The target was the bacterial RQC P-site tRNA stabilizing factor.

Target sequence: MRLDKYLKVSRLIKRRPVANEACDAGRITVNGKVAKASLNVKVGDVIEITFGDKKVKVEVLSIEETYKKEEAKELYKVL

Starting nanobody, numbered sequentially along its chain: QVQLQESGGGLVQAGGSLKLSCTASGLTSSINITGWFRQIARKKREFVASINSLTDETNYLDSVKGRFIISRDDAKNTLYLQMNSLKPEDTAVYYCAATDAVLVGSSPEDFDYWGQGTQVTVSS

Modelled complex:
Amino acid sequence: MRLDKYLKVSRLIKRRPVANEACDAGRITVNGKVAKASLNVKVGDVIEITFGDKKVKVEVLSIEETYKKEEAKELYKVL
Amino acid sequence: QVQLQESGGGLVQAGGSLKLSCTASGLTSSINITGWFRQIARKKREFVASINSLTDETNYLDSVKGRFIISRDDAKNTLYLQMNSLKPEDTAVYYCAATDAVLVGSSPEDFDYWGQGTQVTVSS
Repeated sequence: MRLDKYLKVSRLIKRRPVANEACDAGRITVNGKVAKASLNVKVGDVIEITFGDKKVKVEVLSIEETYKKEEAKELYKVL
Repeated sequence: QVQLQESGGGLVQAGGSLKLSCTASGLTSSINITGWFRQIARKKREFVASINSLTDETNYLDSVKGRFIISRDDAKNTLYLQMNSLKPEDTAVYYCAATDAVLVGSSPEDFDYWGQGTQVTVSS
């Protein structure tokens, strides 16, 4: 699953254009490396979203597609 | 579900100040980003300001930077918008908005929950 799609499906970032802009700005890393929106995410990957000096860090638990808001929280855990 | 209720709107003279409040109730523990939008009649809702509770990052519409200050009081589940140096073009219905996303743009579509709005009228 593409990183930008994963961010949307997980509801970490609700719209793919916003996720793409964040990737292009270098605000998103996967396993410590700045990631393009097209990166294929796999279970166990660690995604970091950077906000200046602060970071939101999550581990990918599932890449199964869901459209239910409640199920989206099950796709990752906050580290 | 989350319920949002705005207050503090009213009539003010140009150059004046007004402080809006938005109180959240319900399942508020999942809210990560809150903000303010405004709507002039027959126009789309315009982004005004947002604050990220995870990072304290704030964002502002360019035309309000330096005049408006967004803040929150977590103990009261209340979001504020301090509006200074008000201009007639700031006249609008102001809406509180919230989401469980961790990063948003400036679109209404980035937000899940909305208040009913409070009128701000700035007279010349």

All structures and binding effects described here were computed rather than measured.

## Mutant 1

Val102Ile with Glu109Met, both in the binder's CDR3, was predicted to help binding, and this mutant replaced the starting design as the reference. Ile102 kept valine's backbone hydrogen bond and packing with target Leu12 while also reaching target Ile49 and Val56. Met109 lay against target Arg15, which the glutamate had only grazed, although binder Asp110 stopped packing there. Added nonpolar contact probably explained the gain, but either replacement could have supplied it.

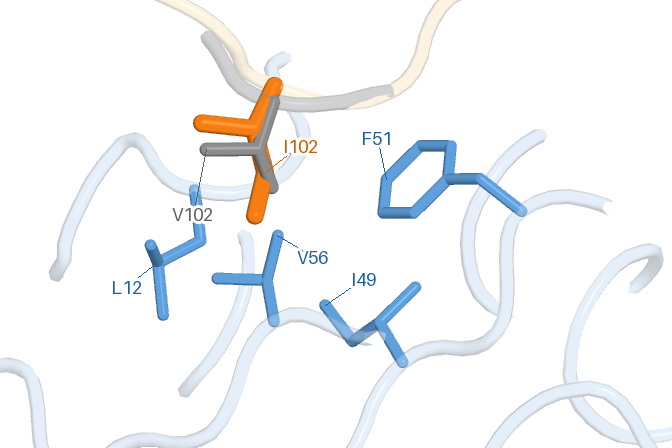
Val102Ile beside target Leu12, Ile49, Phe51 and Val56, with the old side chain gray, the new one orange and target residues blue. Each close-up shows one of several predicted models, with close polar atoms joined by dashes; the text goes by what most predictions agree on, which may be fewer bonds.

## Mutant 2

For Asp56Trp with Leu103Ile, the prediction was sharply reduced binding, so the reference stood. Binder Asp56 had formed a salt bridge with target Lys54, and Leu103 had rested on target Ile13 and Phe51. The mutant could not be placed reliably, leaving it unclear whether lost charge, added bulk or altered branching was responsible.

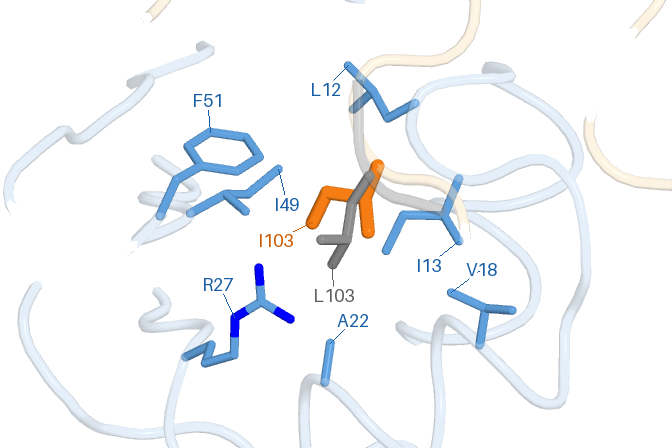
Leu103Ile among target Ile13, Val18, Arg27 and Phe51.

## Mutant 3

With Leu54Ile, Thr55Asp and Leu103Ile, the modelled interaction gained greatly in strength, and all three were carried into a new reference. In CDR2, Leu54 had lacked a stable partner, whereas Ile54 packed against target Phe51 and Val56 and made a backbone hydrogen bond to target Lys54. Asp55 kept threonine's contact with Phe51 but gave up its packing and hydrogen bond with Lys54. Ile103 added target Arg27 to leucine's partners, Ile13 and Phe51.

Elsewhere in the binder, Asp110 packed against target Arg15 again, Asp56 lost its salt bridge and Glu57 left Phe51. Isoleucine branches closer to the backbone than leucine and may have fitted this hydrophobic patch better. Ile103 was evidently tolerated here, which cast suspicion on Trp56 in the previous mutant.

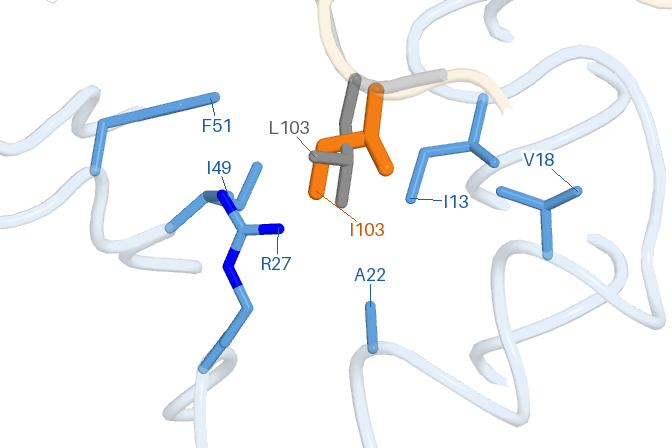
Leu103Ile with target Ile13, Arg27, Ile49 and Phe51.

## Mutant 4

What Thr99Gln, Ser107Asn and Asp110Asn did to predicted binding was weaken it severely, and none was kept. Binder Thr99 and Ser107 had only brushed the target, but Asp110 had packed against target Arg15 and formed a salt bridge with it. No dependable complex emerged, though swapping that charge for a neutral amide was a plausible cause.

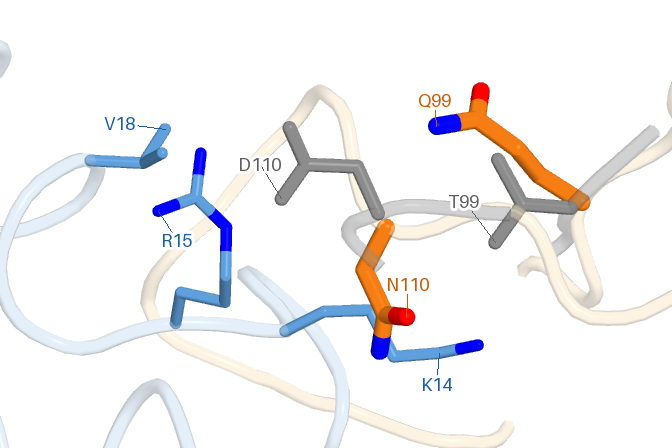
Asp110Asn and Thr99Gln laid onto the reference pose, near target Lys14, Arg15 and Val18.

## Mutant 5

Ser30Gly, Asp110Ser and Tyr113Arg seemed to hurt computed binding badly and were discarded. The mutant's position on the target was uncertain. Ser110 could not preserve the salt bridge to target Arg15, and Arg113 put a positive charge where tyrosine had hydrogen-bonded to target Lys69. Ser30, in CDR1, had hardly met target Lys73.

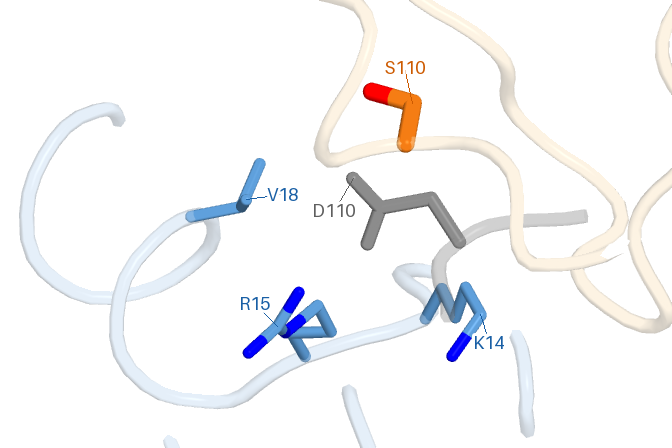
Asp110Ser beside target Lys14, Arg15 and Val18.

## Mutant 6

Ile54Val, Ile103Leu and Asp112Asn drew a prediction of much poorer binding, leaving the reference unchanged. Both isoleucines had touched target Phe51, and Asp112 had made salt bridges with target Arg11 and Lys14. Packing and charge pairing may both have suffered, but there was no trustworthy structure to confirm it.

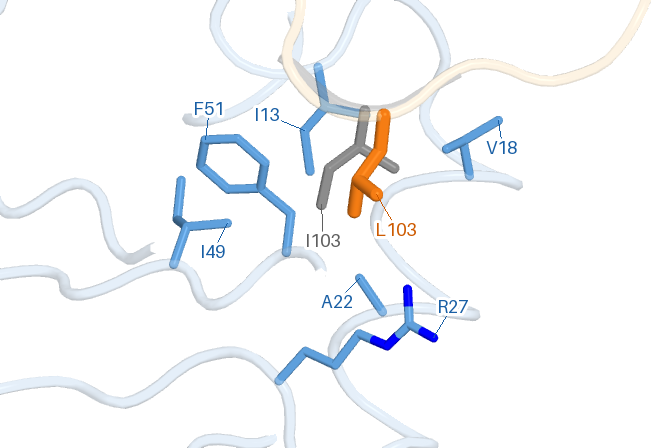
Ile103Leu among target Ile13, Arg27 and Phe51.

## Mutant 7

The mutant carrying Ser30Arg, Ile102Met and Asp112Asn lost much of the reference's predicted binding strength and was dropped. Arg30 stayed marginal, while Met102 held on to target Leu12 and Phe51 and traded Ile49 for Val56. Neutral Asn112 lost the salt bridges to target Arg11 and Lys14, and binder Tyr113 lost its hydrogen bond to target Lys69. These polar losses seemed the likeliest explanation.

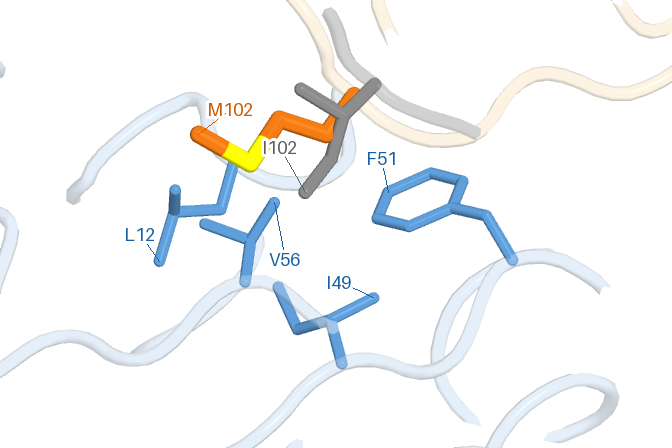
Ile102Met beside target Leu12, Ile49, Phe51 and Val56.

## Mutant 8

The computed effect of Asp55Ile, Ser106Gly and Met109Glu was to weaken binding greatly, so the reference stayed. Ile55 gained packing and a backbone hydrogen bond with target Lys54, but binder Ile54 came off target Phe51. Glu109 lost methionine's packing against target Arg15, showing that an opposite charge did not guarantee a salt bridge. Position 106 had no lasting target contact with either residue.

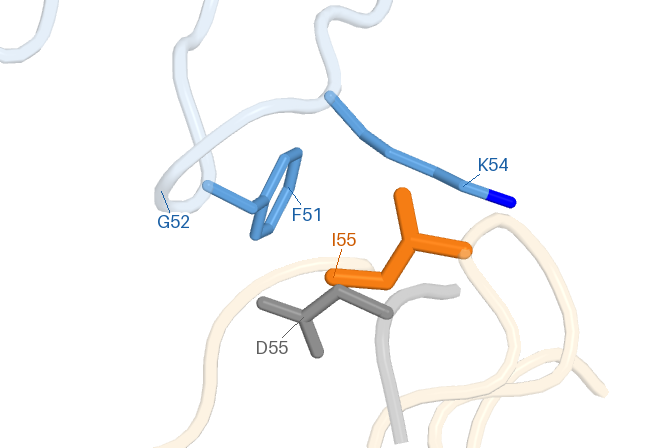
Asp55Ile next to target Phe51, Gly52 and Lys54.

## Mutant 9

Asp55His, Ala101Tyr and Gly105Phe appeared very harmful to modelled binding and were not retained. Tyr101 kept alanine's contact with target Lys14, added Arg11 and Ile13, and hydrogen-bonded to Arg11. Phe105 reached target Val18 and Phe51, while His55 left Phe51.

The binder also shifted, gaining backbone hydrogen bonds through CDR3. However, its Ile54 lost hold of target Phe51 and Lys54, and its Ile102 left target Ile49. The new rings may have made their contacts at the expense of a better overall fit.

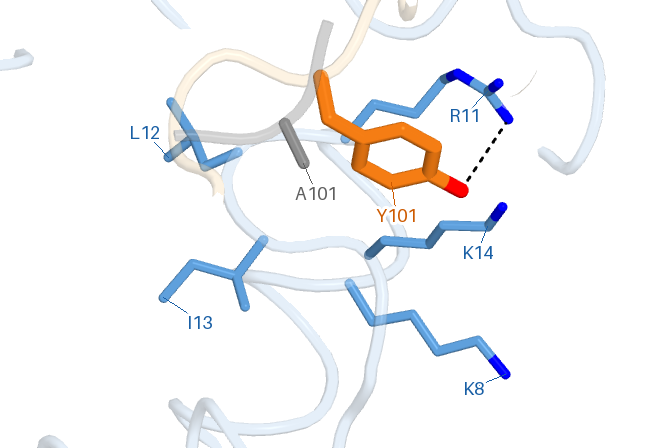
Ala101Tyr with target Arg11, Ile13 and Lys14.

## Mutant 10

For Asp55Ser with Ile102Gln, the predicted result was a steep fall in binding, and neither was adopted. Asp55 had touched target Phe51, and Ile102 had nestled among target Leu12, Ile49 and Phe51. The mutant found no convincing placement, possibly because a polar amide is costly to bury among such nonpolar residues.

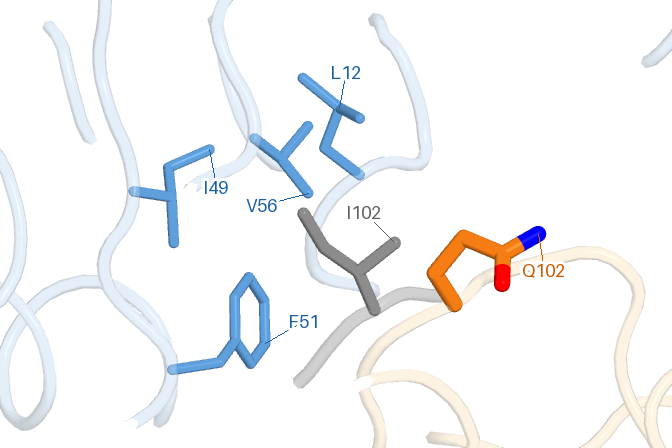
Ile102Gln overlaid on the reference pose, with target Leu12, Ile49, Phe51 and Val56.

## Mutant 11

With Asp110Tyr and Tyr113Glu, the computed interaction fell far below that of the reference, which was retained. The replacements removed the acid paired with target Arg15 and the tyrosine bonded to target Lys69. Glutamate could in principle have paired with that lysine, but the complex was too uncertain to tell.

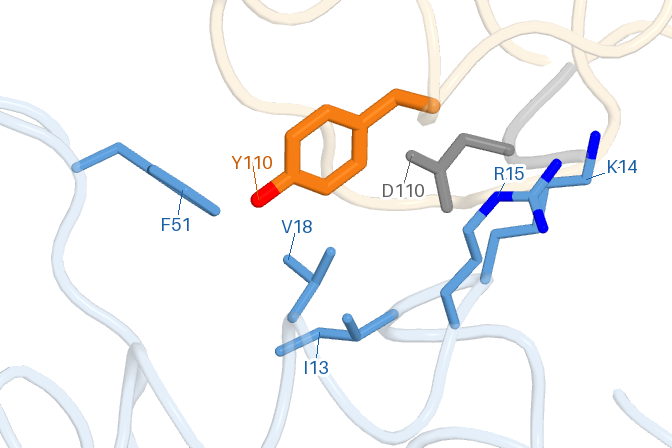
Asp110Tyr near target Lys14, Arg15, Val18 and Phe51.

## Mutant 12

What Asp55Ile and Ile102Leu did was weaken predicted binding markedly, and both were set aside. Leu102 kept its backbone hydrogen bond and packing with target Leu12 but no longer reached Ile49 or Phe51, suggesting that shape mattered as well as hydrophobicity. Ile55 added packing against target Lys54, while binder Ile54 lost its hydrogen bond to that residue. As in mutant 8, a gain at binder position 55 came with a loss at 54.

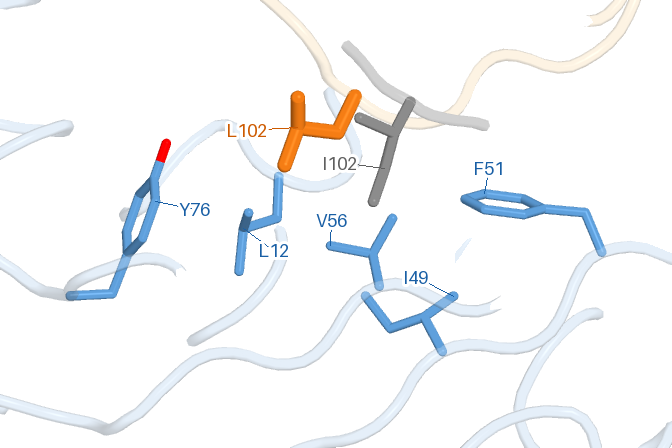
Ile102Leu among target Leu12, Ile49, Phe51 and Val56.

## Mutant 13

Asn52Phe with Asp110Tyr looked highly damaging to predicted binding and went no further. Binder Asn52 had only skimmed target Phe51, and no reliable model showed whether a ring could stack there. Losing the salt bridge from Asp110 to target Arg15 was again a reasonable suspect.

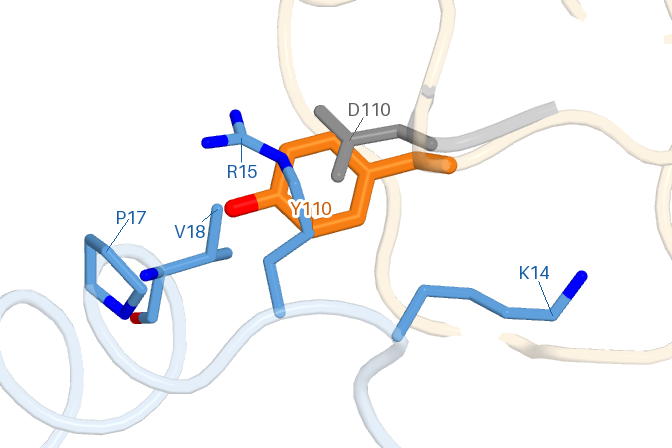
Asp110Tyr placed on the reference pose, beside target Lys14, Arg15, Pro17 and Val18.

## Mutant 14

The prediction for Asp55Ile, Asp100Asn and Ser107Pro was greatly reduced binding, so the reference held. Asp55 had leaned on target Phe51, while Asp100 and Ser107 had been peripheral. With the mutant's placement unresolved, contacts explained little. Removing acids near a basic surface or constraining CDR3 with proline might have contributed.

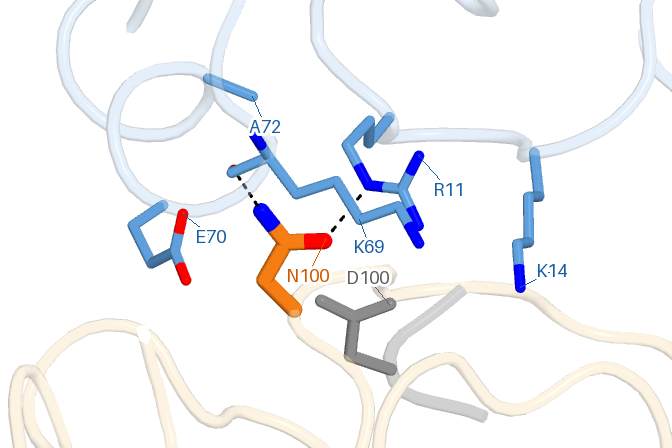
Asp100Asn near target Arg11, Lys14 and Lys69.

## Mutant 15

Restoring starting residues through Ile54Leu, Ile102Val and Ile103Leu left the modelled interaction far weaker than the reference, so the isoleucines stayed. The backbone hydrogen bonds survived, but packing thinned at each site. Leu54 lost target Val56, Val102 stopped packing against target Leu12 and Phe51, and Leu103 also lost Phe51. This supported the isoleucines as a group without ranking them individually.

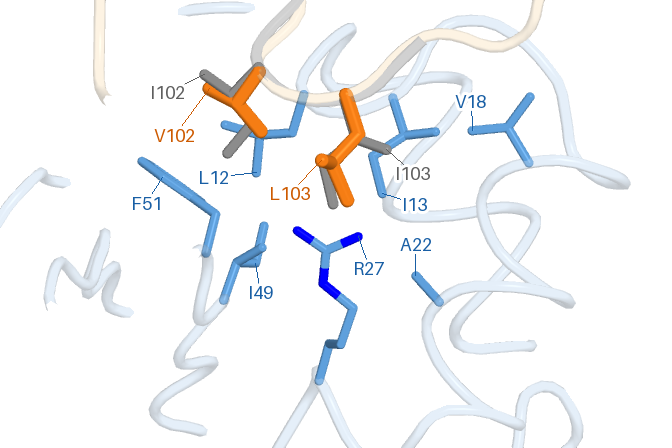
Ile103Leu and Ile102Val with target Leu12, Ile13, Arg27, Ile49 and Phe51.

## Mutant 16

The expected effect of Asp100Met with Tyr113Val was to weaken binding substantially, and the pair was rejected. Met100 packed against target Arg11 and Lys73, where aspartate had made little contact, and binder Phe111 gained a backbone hydrogen bond to target Lys14. However, Val113 could not replace tyrosine's hydrogen bond to target Lys69, and binder Ala101 left Lys14. These losses, perhaps with the missing negative charge, apparently outweighed the gains.

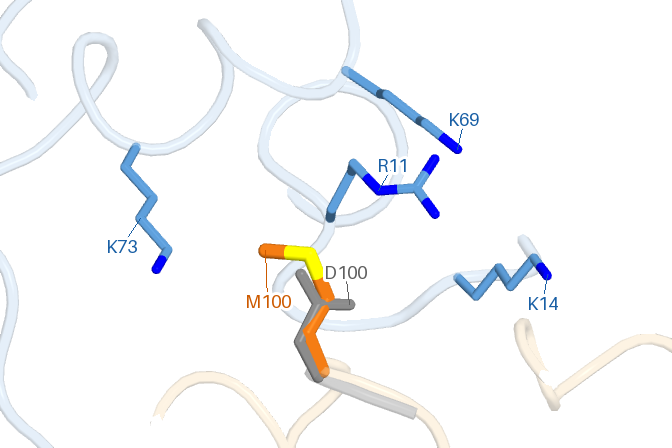
Asp100Met among target Arg11, Lys14, Lys69 and Lys73.

## Mutant 17

Ile54Leu with Tyr113Gln seemed to hurt computed binding severely and was not carried forward. Leu54 again lost target Val56, and binder Ile103 slipped off target Phe51. Gln113 scarcely reached target Lys69 despite being able to form hydrogen bonds, so tyrosine's length and rigidity may have mattered.

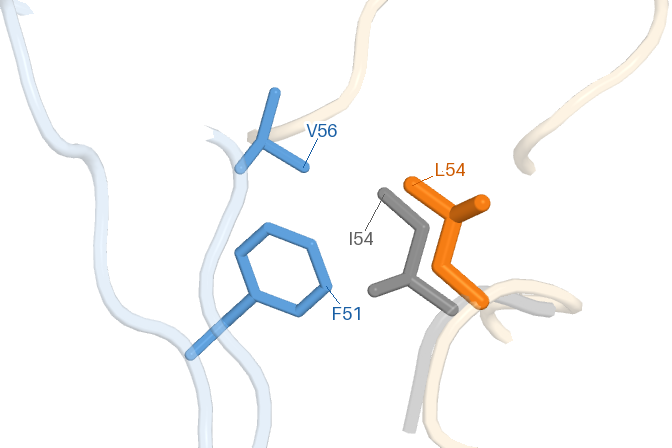
Ile54Leu beside target Phe51 and Val56.

## Mutant 18

For Asp100Tyr with Ser107Asp, the prediction was a large reduction in binding, and the reference remained. Asp100 had made only glancing contact with target Arg11 and Lys69, as had Ser107 with target Arg15. The mutant gave no credible complex, and those faint contacts did not explain the loss.

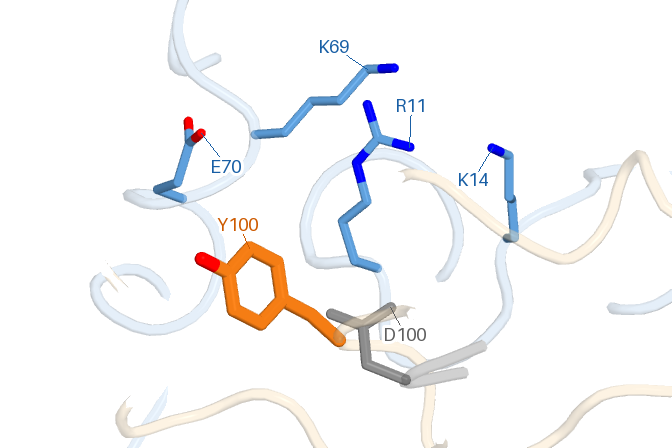
Asp100Tyr near target Arg11, Lys14, Lys69 and Glu70.

## Mutant 19

With Val104Tyr and Asp110Ser, the predicted interaction lost a great deal of strength against the reference, and neither was kept. Ser110 removed the charge paired with target Arg15, while Tyr104 added bulk where valine had lightly touched target Val18. Either might have disturbed the complex, whose arrangement remained uncertain.

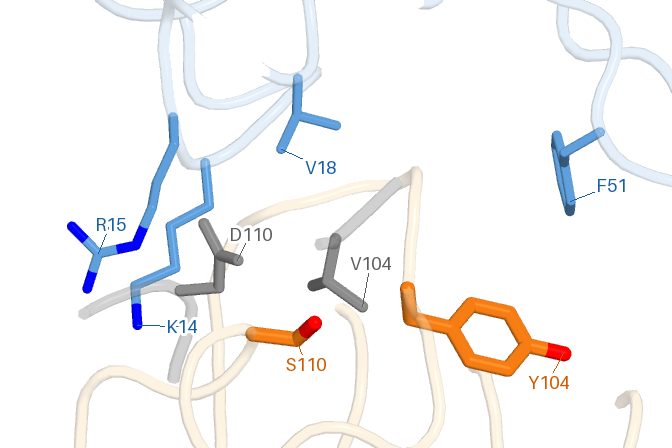
Asp110Ser and Val104Tyr with target Lys14, Arg15, Val18 and Phe51.

## What the predictions favored

The best design was mutant 3, predicted to bind far better than the starting nanobody. It carried Leu54Ile, Thr55Asp, Val102Ile, Leu103Ile and Glu109Met.

Final sequence: QVQLQESGGGLVQAGGSLKLSCTASGLTSSINITGWFRQIARKKREFVASINSIDDETNYLDSVKGRFIISRDDAKNTLYLQMNSLKPEDTAVYYCAATDAIIVGSSPMDFDYWGQGTQVTVSS

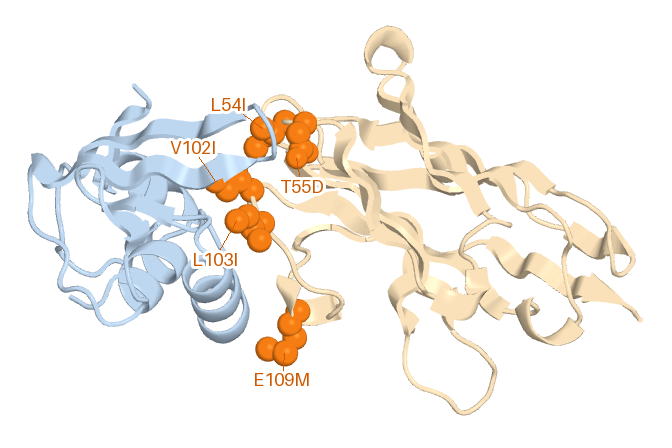
The whole final complex, with the target pale blue, the binder pale orange and side chains that differ from the start as orange spheres.

The predictions favored isoleucine at binder positions 54, 102 and 103, gathered around target Phe51. Together these residues also covered target Leu12, Ile13, Arg27, Ile49 and Val56, with backbone hydrogen bonds from position 54 to target Lys54 and from 102 to target Leu12. Binder Asp55 sat against Phe51 alongside them.

On the target's basic surface, they favored acids and a long hydrogen-bonding side chain: binder Asp110 for target Arg15, Asp112 for Arg11 and Lys14, and Tyr113 for Lys69. Nonpolar binder residues completed the fit, with Ala101 against target Lys14 and Met109 against Arg15.

Every mutant combined replacements, so these preferences for single positions remained inferences. Within that limit, the predictions argued against neutralizing binder Asp110 or Asp112, replacing Tyr113 or Asp100, or exchanging the isoleucines even for close relatives. They also disfavored adding bulky aromatic residues to CDR2 or CDR3, and gaining new contacts at the cost of the existing fit around target Phe51.